# Fitting a helical minibinder to a Prevotella DUF5675 protein

This site on a DUF5675 domain-containing protein from Prevotella poses a mixed chemical problem. Aromatic rings that benefit from being covered lie beside charged side chains and backbone groups that need polar partners once water is displaced.

Target sequence: MTITIQRTFIKGEITEGHVTIDGQRICDTLENSFSCLAAGSYAVELVKCKQYARKMILVKTFAPRCADCPRMRFVFGNTRMPQPCPQLKPGNGIHNRHDGSIVVGTRSSLGCIIHPRNAFAALYDRIRKNVERGRVVTLEIKETLIEKKWTI

Starting binder: SIREEIARILLKYRSPLITEKEAEKGIRELEEVLKKPGISDSEKELAYLVMNNIRQRAEHRKQAEAAAQ

Predicted structure:
Amino acid sequence: MTITIQRTFIKGEITEGHVTIDGQRICDTLENSFSCLAAGSYAVELVKCKQYARKMILVKTFAPRCADCPRMRFVFGNTRMPQPCPQLKPGNGIHNRHDGSIVVGTRSSLGCIIHPRNAFAALYDRIRKNVERGRVVTLEIKETLIEKKWTI
Amino acid sequence: SIREEIARILLKYRSPLITEKEAEKGIRELEEVLKKPGISDSEKELAYLVMNNIRQRAEHRKQAEAAAQ
Repeated sequence: MTITIQRTFIKGEITEGHVTIDGQRICDTLENSFSCLAAGSYAVELVKCKQYARKMILVKTFAPRCADCPRMRFVFGNTRMPQPCPQLKPGNGIHNRHDGSIVVGTRSSLGCIIHPRNAFAALYDRIRKNVERGRVVTLEIKETLIEKKWTI
Repeated sequence: SIREEIARILLKYRSPLITEKEAEKGIRELEEVLKKPGISDSEKELAYLVMNNIRQRAEHRKQAEAAAQ
């Protein structure tokens, strides 16, 4: 199973996009432009998250791992801190989100999402069914042909 | 503005194919931003966030290359 995120617009802190699976548009996305994941391929897992007290959609990076379950912390200066733990998660916006997470839902205006729980539930269910069938779940993030405006 | 300069640096080094040398160059550019007189605490925080992001992009590429072998 391949989940594709196409980033379509970047302005300041706001990166907008949408999710497709098998050519079907599933939902819209928001990411923080300063902390978002590099475009490319990532493994996806359903992992119990202590912060949310449920399984969440984890985007695997090389650090941190959920076995270490760090609270998300902002990294400053020369101090090494636990790395962000990015997820596909429900939410309405991305201001002050520095964890690399991808907020899912229906875009209502620039930088705003509505119906995040519906989008998350739909995405979670598709991933769960594929995981139960022993299938690998991959996230592809694409940002070609994006018009970028960087203001803060 | 300082925030706009930080944003331009992130955009310049945003490639998913960024090398360690390119990431080091981007980090050095942000180190110069950190030296600017009058830089605020929030602007420093943003510069550090972007430095970490550039470093993570290079690490992701390095580890993706290793996995492909």

All structures and binding outcomes here come from computer models, not measurements. Each mutant is built on and compared with the baseline, meaning the best design so far. Substitutions are always in the binder.

## A7->Q + N53->K

Problem: A7 in helix 1 rests against target F34 and W150, and N53 in helix 3 hydrogen-bonds to the target's C36 backbone. What do longer polar side chains do?

Solution: The modelled interaction gets much weaker. No reliable pose emerges, so crowding at either position is only a guess.

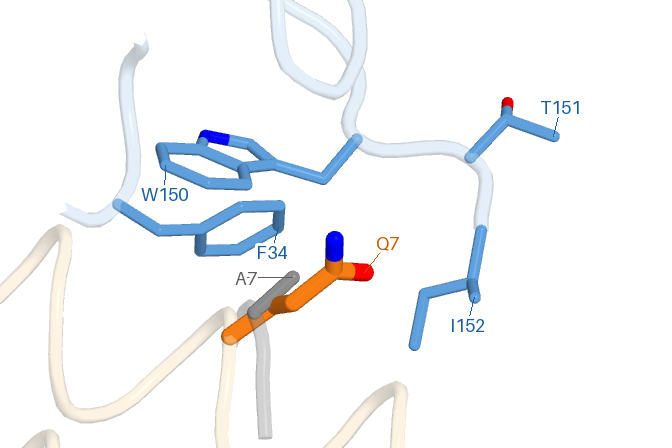
A7->Q near target F34 and W150, with the old side chain gray, the new one orange and target residues blue. Dashes in these pictures mark polar contacts in a single prediction; the text goes by what most predictions agree on, which may be fewer bonds.

## R14->I + E45->N

Problem: R14 in helix 1 pairs with target E143 and touches W150 and the S33 backbone. E45 in helix 3 meets target F76. What if both become neutral?

Solution: This is predicted to impair binding. The binder's placement becomes uncertain, and losing the salt bridge may contribute.

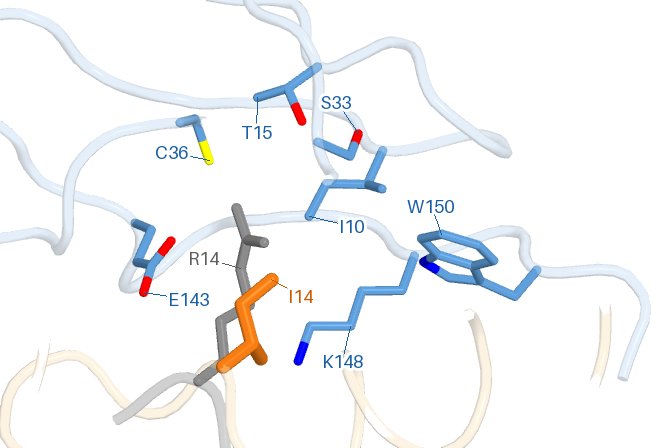
R14->I near target S33, E143 and W150.

## A7->V + N53->F

Problem: A7 touches target F34 and W150, and N53 bonds to the target's C36 backbone. Do larger hydrophobic residues suit them?

Solution: The pair is computed to be very unfavorable, with no dependable pose. Phenylalanine cannot supply asparagine's hydrogen bond, though valine may also matter.

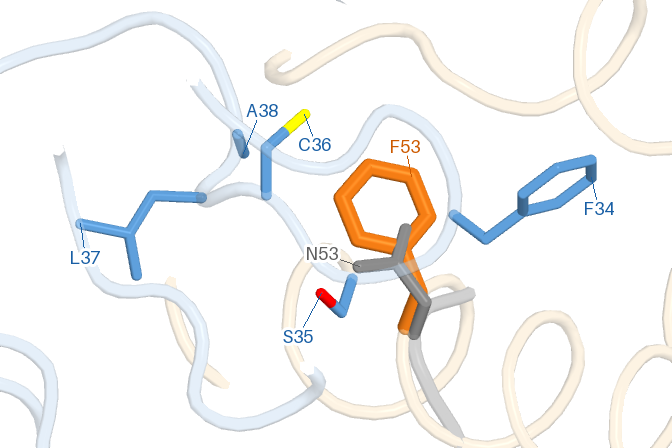
N53->F overlaid on the earlier pose, near target F34, S35 and C36.

## Q56->N + H60->Q

Problem: In helix 3, Q56 hydrogen-bonds to target Q83, while H60 meets the target's Y42 and S41 backbone. How do asparagine and glutamine fare?

Solution: The modelled interaction gets stronger, and this mutant becomes the baseline. N56 has no steady partner, Q60 lies against target Y42 and F62, and binder N53 gains a bond to the target's F34 backbone. The helix may seat better, but neither substitution is tested alone.

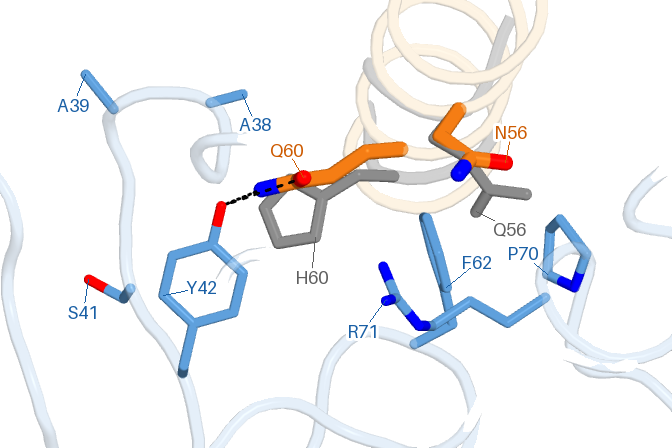
Q56->N + H60->Q near target S41, Y42 and F62.

## L46->A + A64->K

Problem: In helix 3, L46 touches target F34, while A64 has no lasting contact. What follows from shrinking one and lengthening the other?

Solution: The pair is predicted to improve binding greatly and is carried forward. A46 still touches target F34, K64 reaches target F62, and binder R3 gains a salt bridge to target E13. Either relieved crowding or added reach could be responsible.

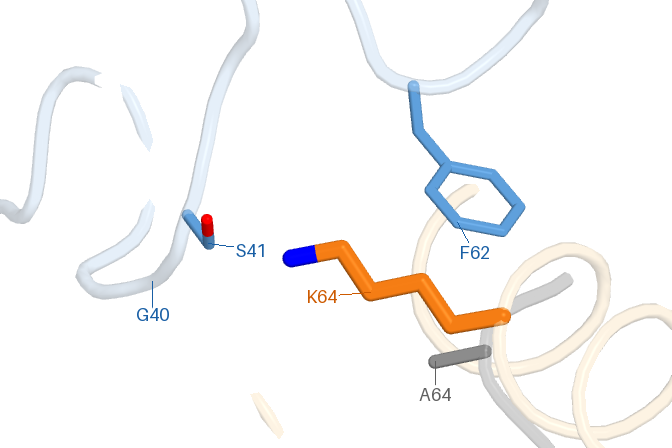
A64->K near target S41 and F62.

## N53->Q + K64->Y

Problem: N53 bonds to the target backbone at F34 and C36, and K64 touches target F62. What do a longer amide and a ring bring?

Solution: Predicted binding is much weaker. The binder shifts, Q53 bonds to target S33 and F34 instead, and Y64 finds no steady partner. The extra methylene may put the amide out of register.

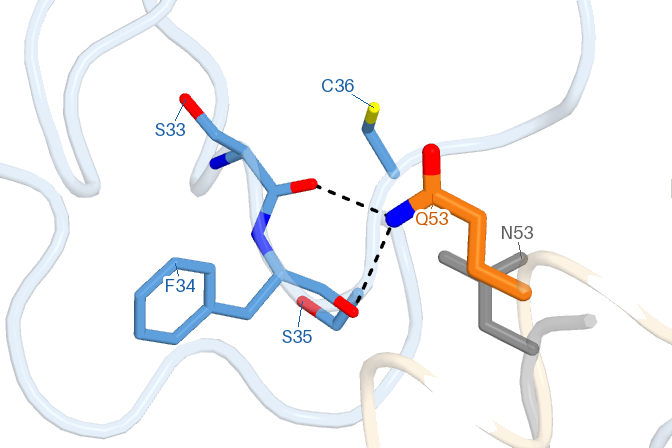
N53->Q beside target S33, F34 and C36.

## R8->Y + E45->L

Problem: R8 in helix 1 touches target I152, and E45 meets target F76 and H98. How do less polar replacements compare?

Solution: They are computed to be unfavorable. Y8 loses steady contact, L45 only grazes target H98, and binder L49 leaves target F34 and S35. The added hydrophobic surface apparently goes unused.

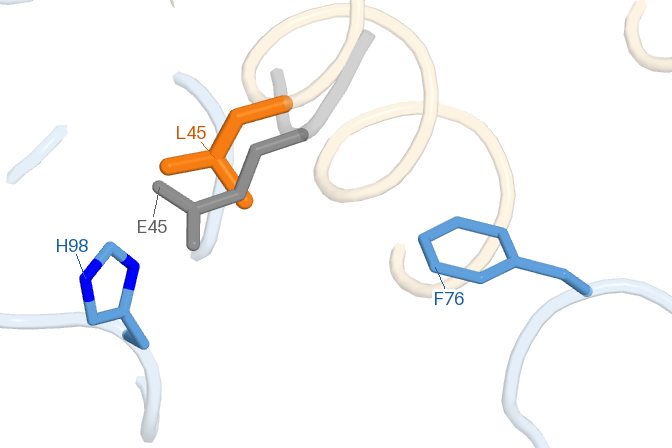
E45->L near target F76 and H98.

## Y48->M

Problem: Y48 in helix 3 lies against target F76 and G77. What happens with flexible methionine?

Solution: The modelled interaction gets weaker. M48 holds no steady contact, suggesting that the ring's packing is useful in this baseline.

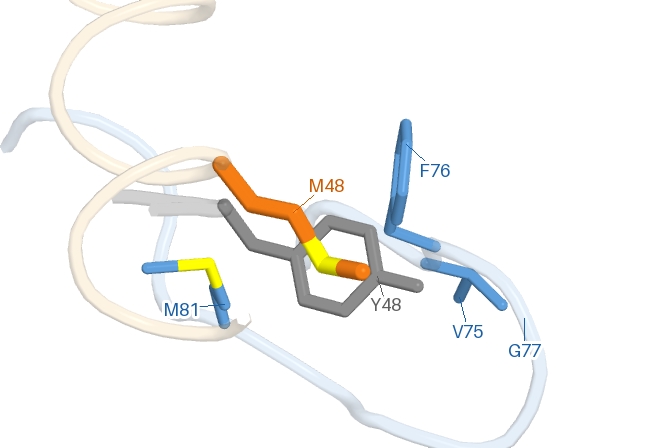
Y48->M near target F76 and G77.

## R57->H

Problem: R57 in helix 3 bonds to the target's C36 and L37 backbone and touches A38, close to the like-charged target R7. How does histidine do?

Solution: It is predicted to impair binding severely. H57 bonds to the target's A38 backbone instead, and binder L49 and N53 lose their packing against target S35. Arginine's reach and hydrogen bonds probably outweigh any repulsion.

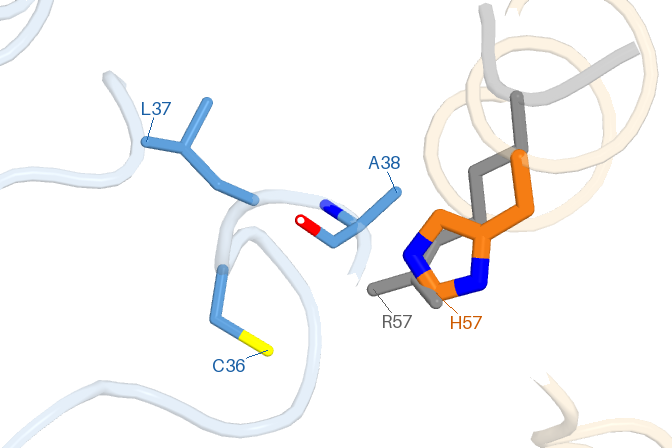
R57->H beside target C36, L37 and A38.

## V50->I

Problem: V50 in helix 3 touches target F34. What difference does one more carbon make?

Solution: The substitution is computed to be unfavorable. I50 still meets target F34, but binder I6 loses that contact and binder R3 loses its salt bridge. The extra bulk may nudge helix 1 aside.

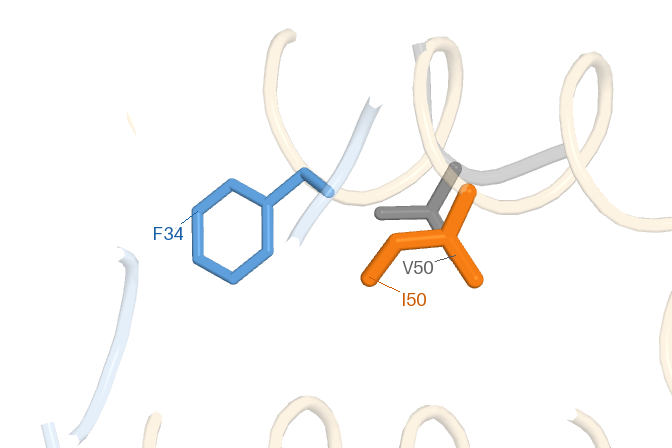
V50->I beside target F34.

## Y48->S

Problem: Y48 covers target F76 and G77. What if small, polar serine takes over?

Solution: The modelled interaction gets far weaker. S48 has no stable partner, binder L49 loses target F34 and S35, and binder N52 loses target F74. Loosening may spread along the helix in this baseline.

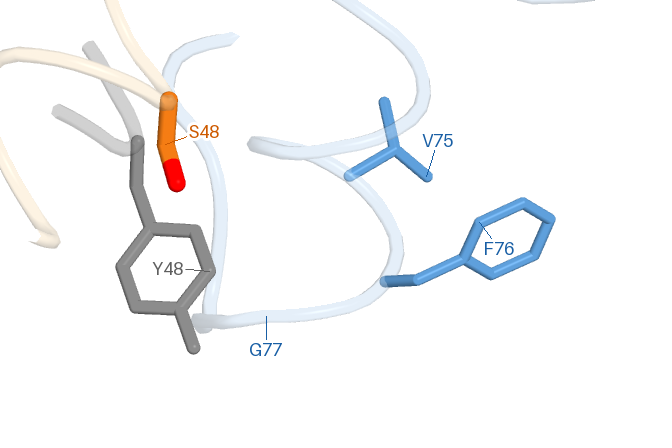
Y48->S near target V75, F76 and G77.

## L10->A

Problem: L10 in helix 1 sits against target S33 and F34. What does trimming it do?

Solution: Trimming is predicted to improve binding, and A10 joins the baseline. It still touches target F34, while binder A7 reaches target G12 and binder R14 gains target I10 and a hydrogen bond to T15. A smaller side chain plausibly lets helix 1 settle closer.

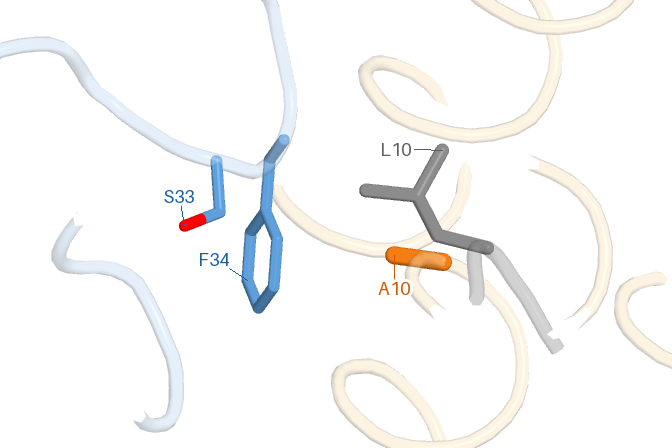
L10->A beside target S33 and F34.

## Y48->G

Problem: Y48 now touches only target F76. What if its side chain goes entirely?

Solution: Predicted binding is about unchanged, and the baseline keeps tyrosine. G48 brushes target F74, and binder L49 loses target F34 and S35. The baseline has changed, but the contacts do not explain why glycine is tolerated when methionine and serine are not.

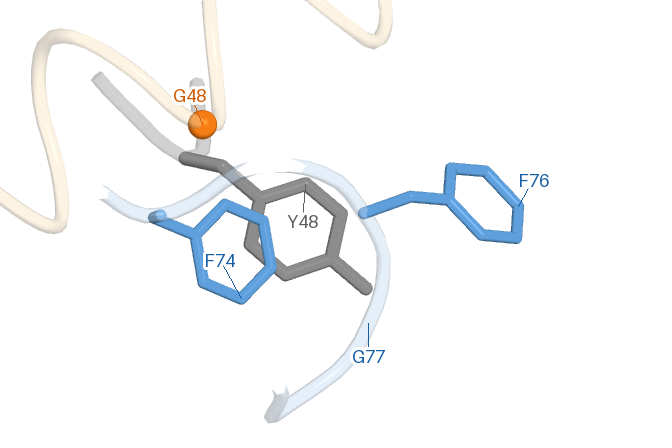
Y48->G near target F74 and F76.

## R57->L + E59->W

Problem: R57 bonds to the target's C36 and L37 backbone, and E59 in helix 3 touches target F62 and P70. How do hydrophobic replacements fare?

Solution: They are computed to be highly unfavorable. The pose moves, L57 keeps only target A38, W59 keeps only target F62, and binder Q60 leaves target Y42. Lost backbone bonds are a likely contributor.

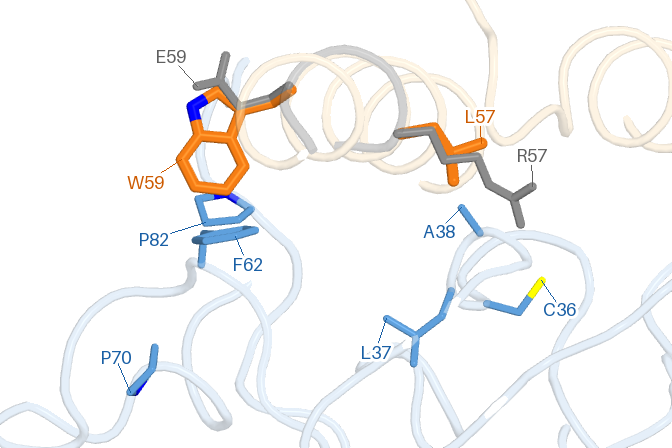
R57->L + E59->W near target C36, L37, F62 and P70.

## Q60->E + K64->S

Problem: Q60 hydrogen-bonds to target Y42 and touches F62, while K64 now bonds to the target's S41 backbone. What does a more negative helix end do?

Solution: The modelled interaction gets weaker. E60 trades target Y42 for a salt bridge with R71, and S64 makes no lasting contact. The new charge pair seems not to repay the lost hydrogen bonds.

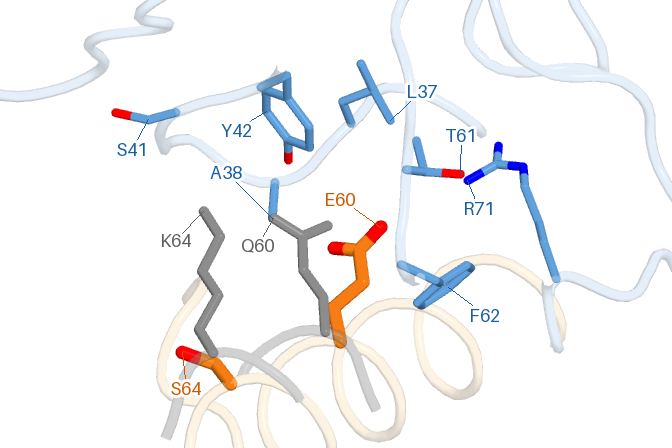
Q60->E + K64->S near target S41, Y42 and R71.

## L49->I + N53->W

Problem: L49 in helix 3 nestles against target F34, S35 and H98, and N53 bonds to the target's F34 and C36 backbone. What comes of an isomer and a large ring?

Solution: The pair is predicted to impair binding sharply. W53 touches a broad patch including target M72 and D99, but the binder shifts, I49 loses target S35, and binder R57 loses its bond to target L37. The ring may gain contacts by displacing better ones.

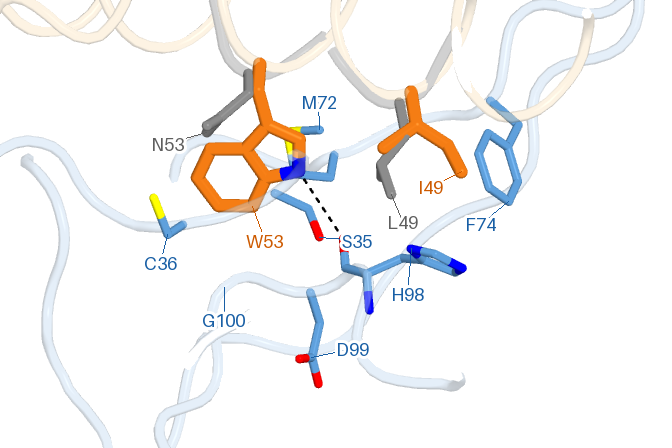
L49->I + N53->W near target S35, C36, M72 and H98.

## R3->A + R57->Y

Problem: R3 in helix 1 pairs with target E13, and R57 bonds to the target's C36 and L37 backbone. What if both arginines go?

Solution: Modelled binding becomes much weaker. Y57 retains those backbone bonds, but A3 loses the salt bridge and binder A7 leaves target G12. The cost could lie in helix 1, in tyrosine's fit, or in both.

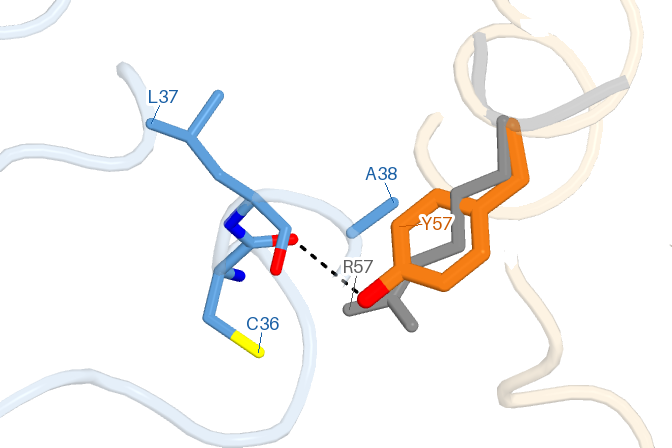
R57->Y beside target C36, L37 and A38.

## L49->I + V50->P

Problem: L49 and V50 both touch target F34, with L49 also meeting target S35 and H98. How do isoleucine and proline compare?

Solution: The mutant is computed to be strongly unfavorable and yields no trustworthy pose. Proline lacks a backbone NH and may distort helix 3, though isoleucine could share the blame.

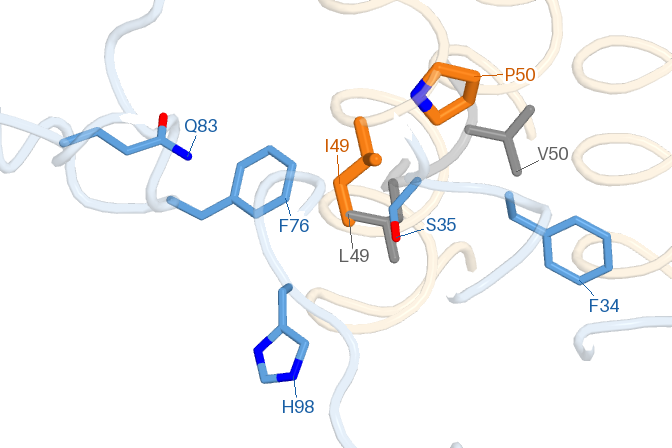
L49->I + V50->P near target F34, S35 and H98.

## I6->A + E45->Y

Problem: I6 in helix 1 touches target F34, while E45 now has no steady partner. What follows from trimming one and making the other aromatic?

Solution: The modelled interaction stays about level, so the baseline stands. A6 keeps target F34, and Y45 meets target T79 and M81 and hydrogen-bonds to H98. The substitutions may offset each other, or both matter little.

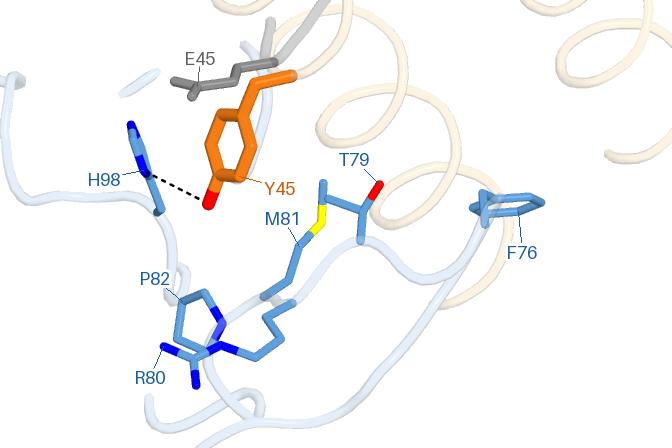
E45->Y near target T79, M81 and H98.

## What this target wants

The best design carries L10->A + L46->A + Q56->N + H60->Q + A64->K. It has a confidently modelled interface and is predicted to bind far better than the start.

Final binder: SIREEIARIALKYRSPLITEKEAEKGIRELEEVLKKPGISDSEKEAAYLVMNNIRNRAEQRKQKEAAAQ

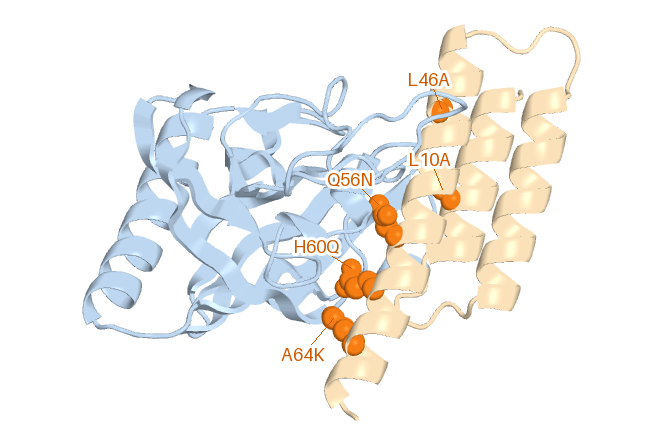
The final complex, with the target pale blue, the binder pale orange and side chains that differ from the start as orange spheres.

The predictions favor compact hydrophobic residues around target F34: alanine at binder positions 7, 10 and 46, alongside L49 and V50. They favor N53 and R57 as hydrogen-bond partners for the target backbone at F34, C36 and L37. On helix 1, arginines at 3 and 14 pair with target E13 and E143. On helix 3, Q60 and K64 bond to target Y42 and the S41 backbone, while Y48 covers target F76, although glycine is tolerated there in the final baseline.

The models disfavor histidine at 57, extra bulk at 50, and methionine or serine at 48. Paired substitutions also argue, less directly, against enlarging N53, putting proline in helix 3, or removing the helix 1 salt bridges. Overall, the predictions favor a close fit that preserves hydrogen bonds to the target backbone over large side chains that simply touch more surface.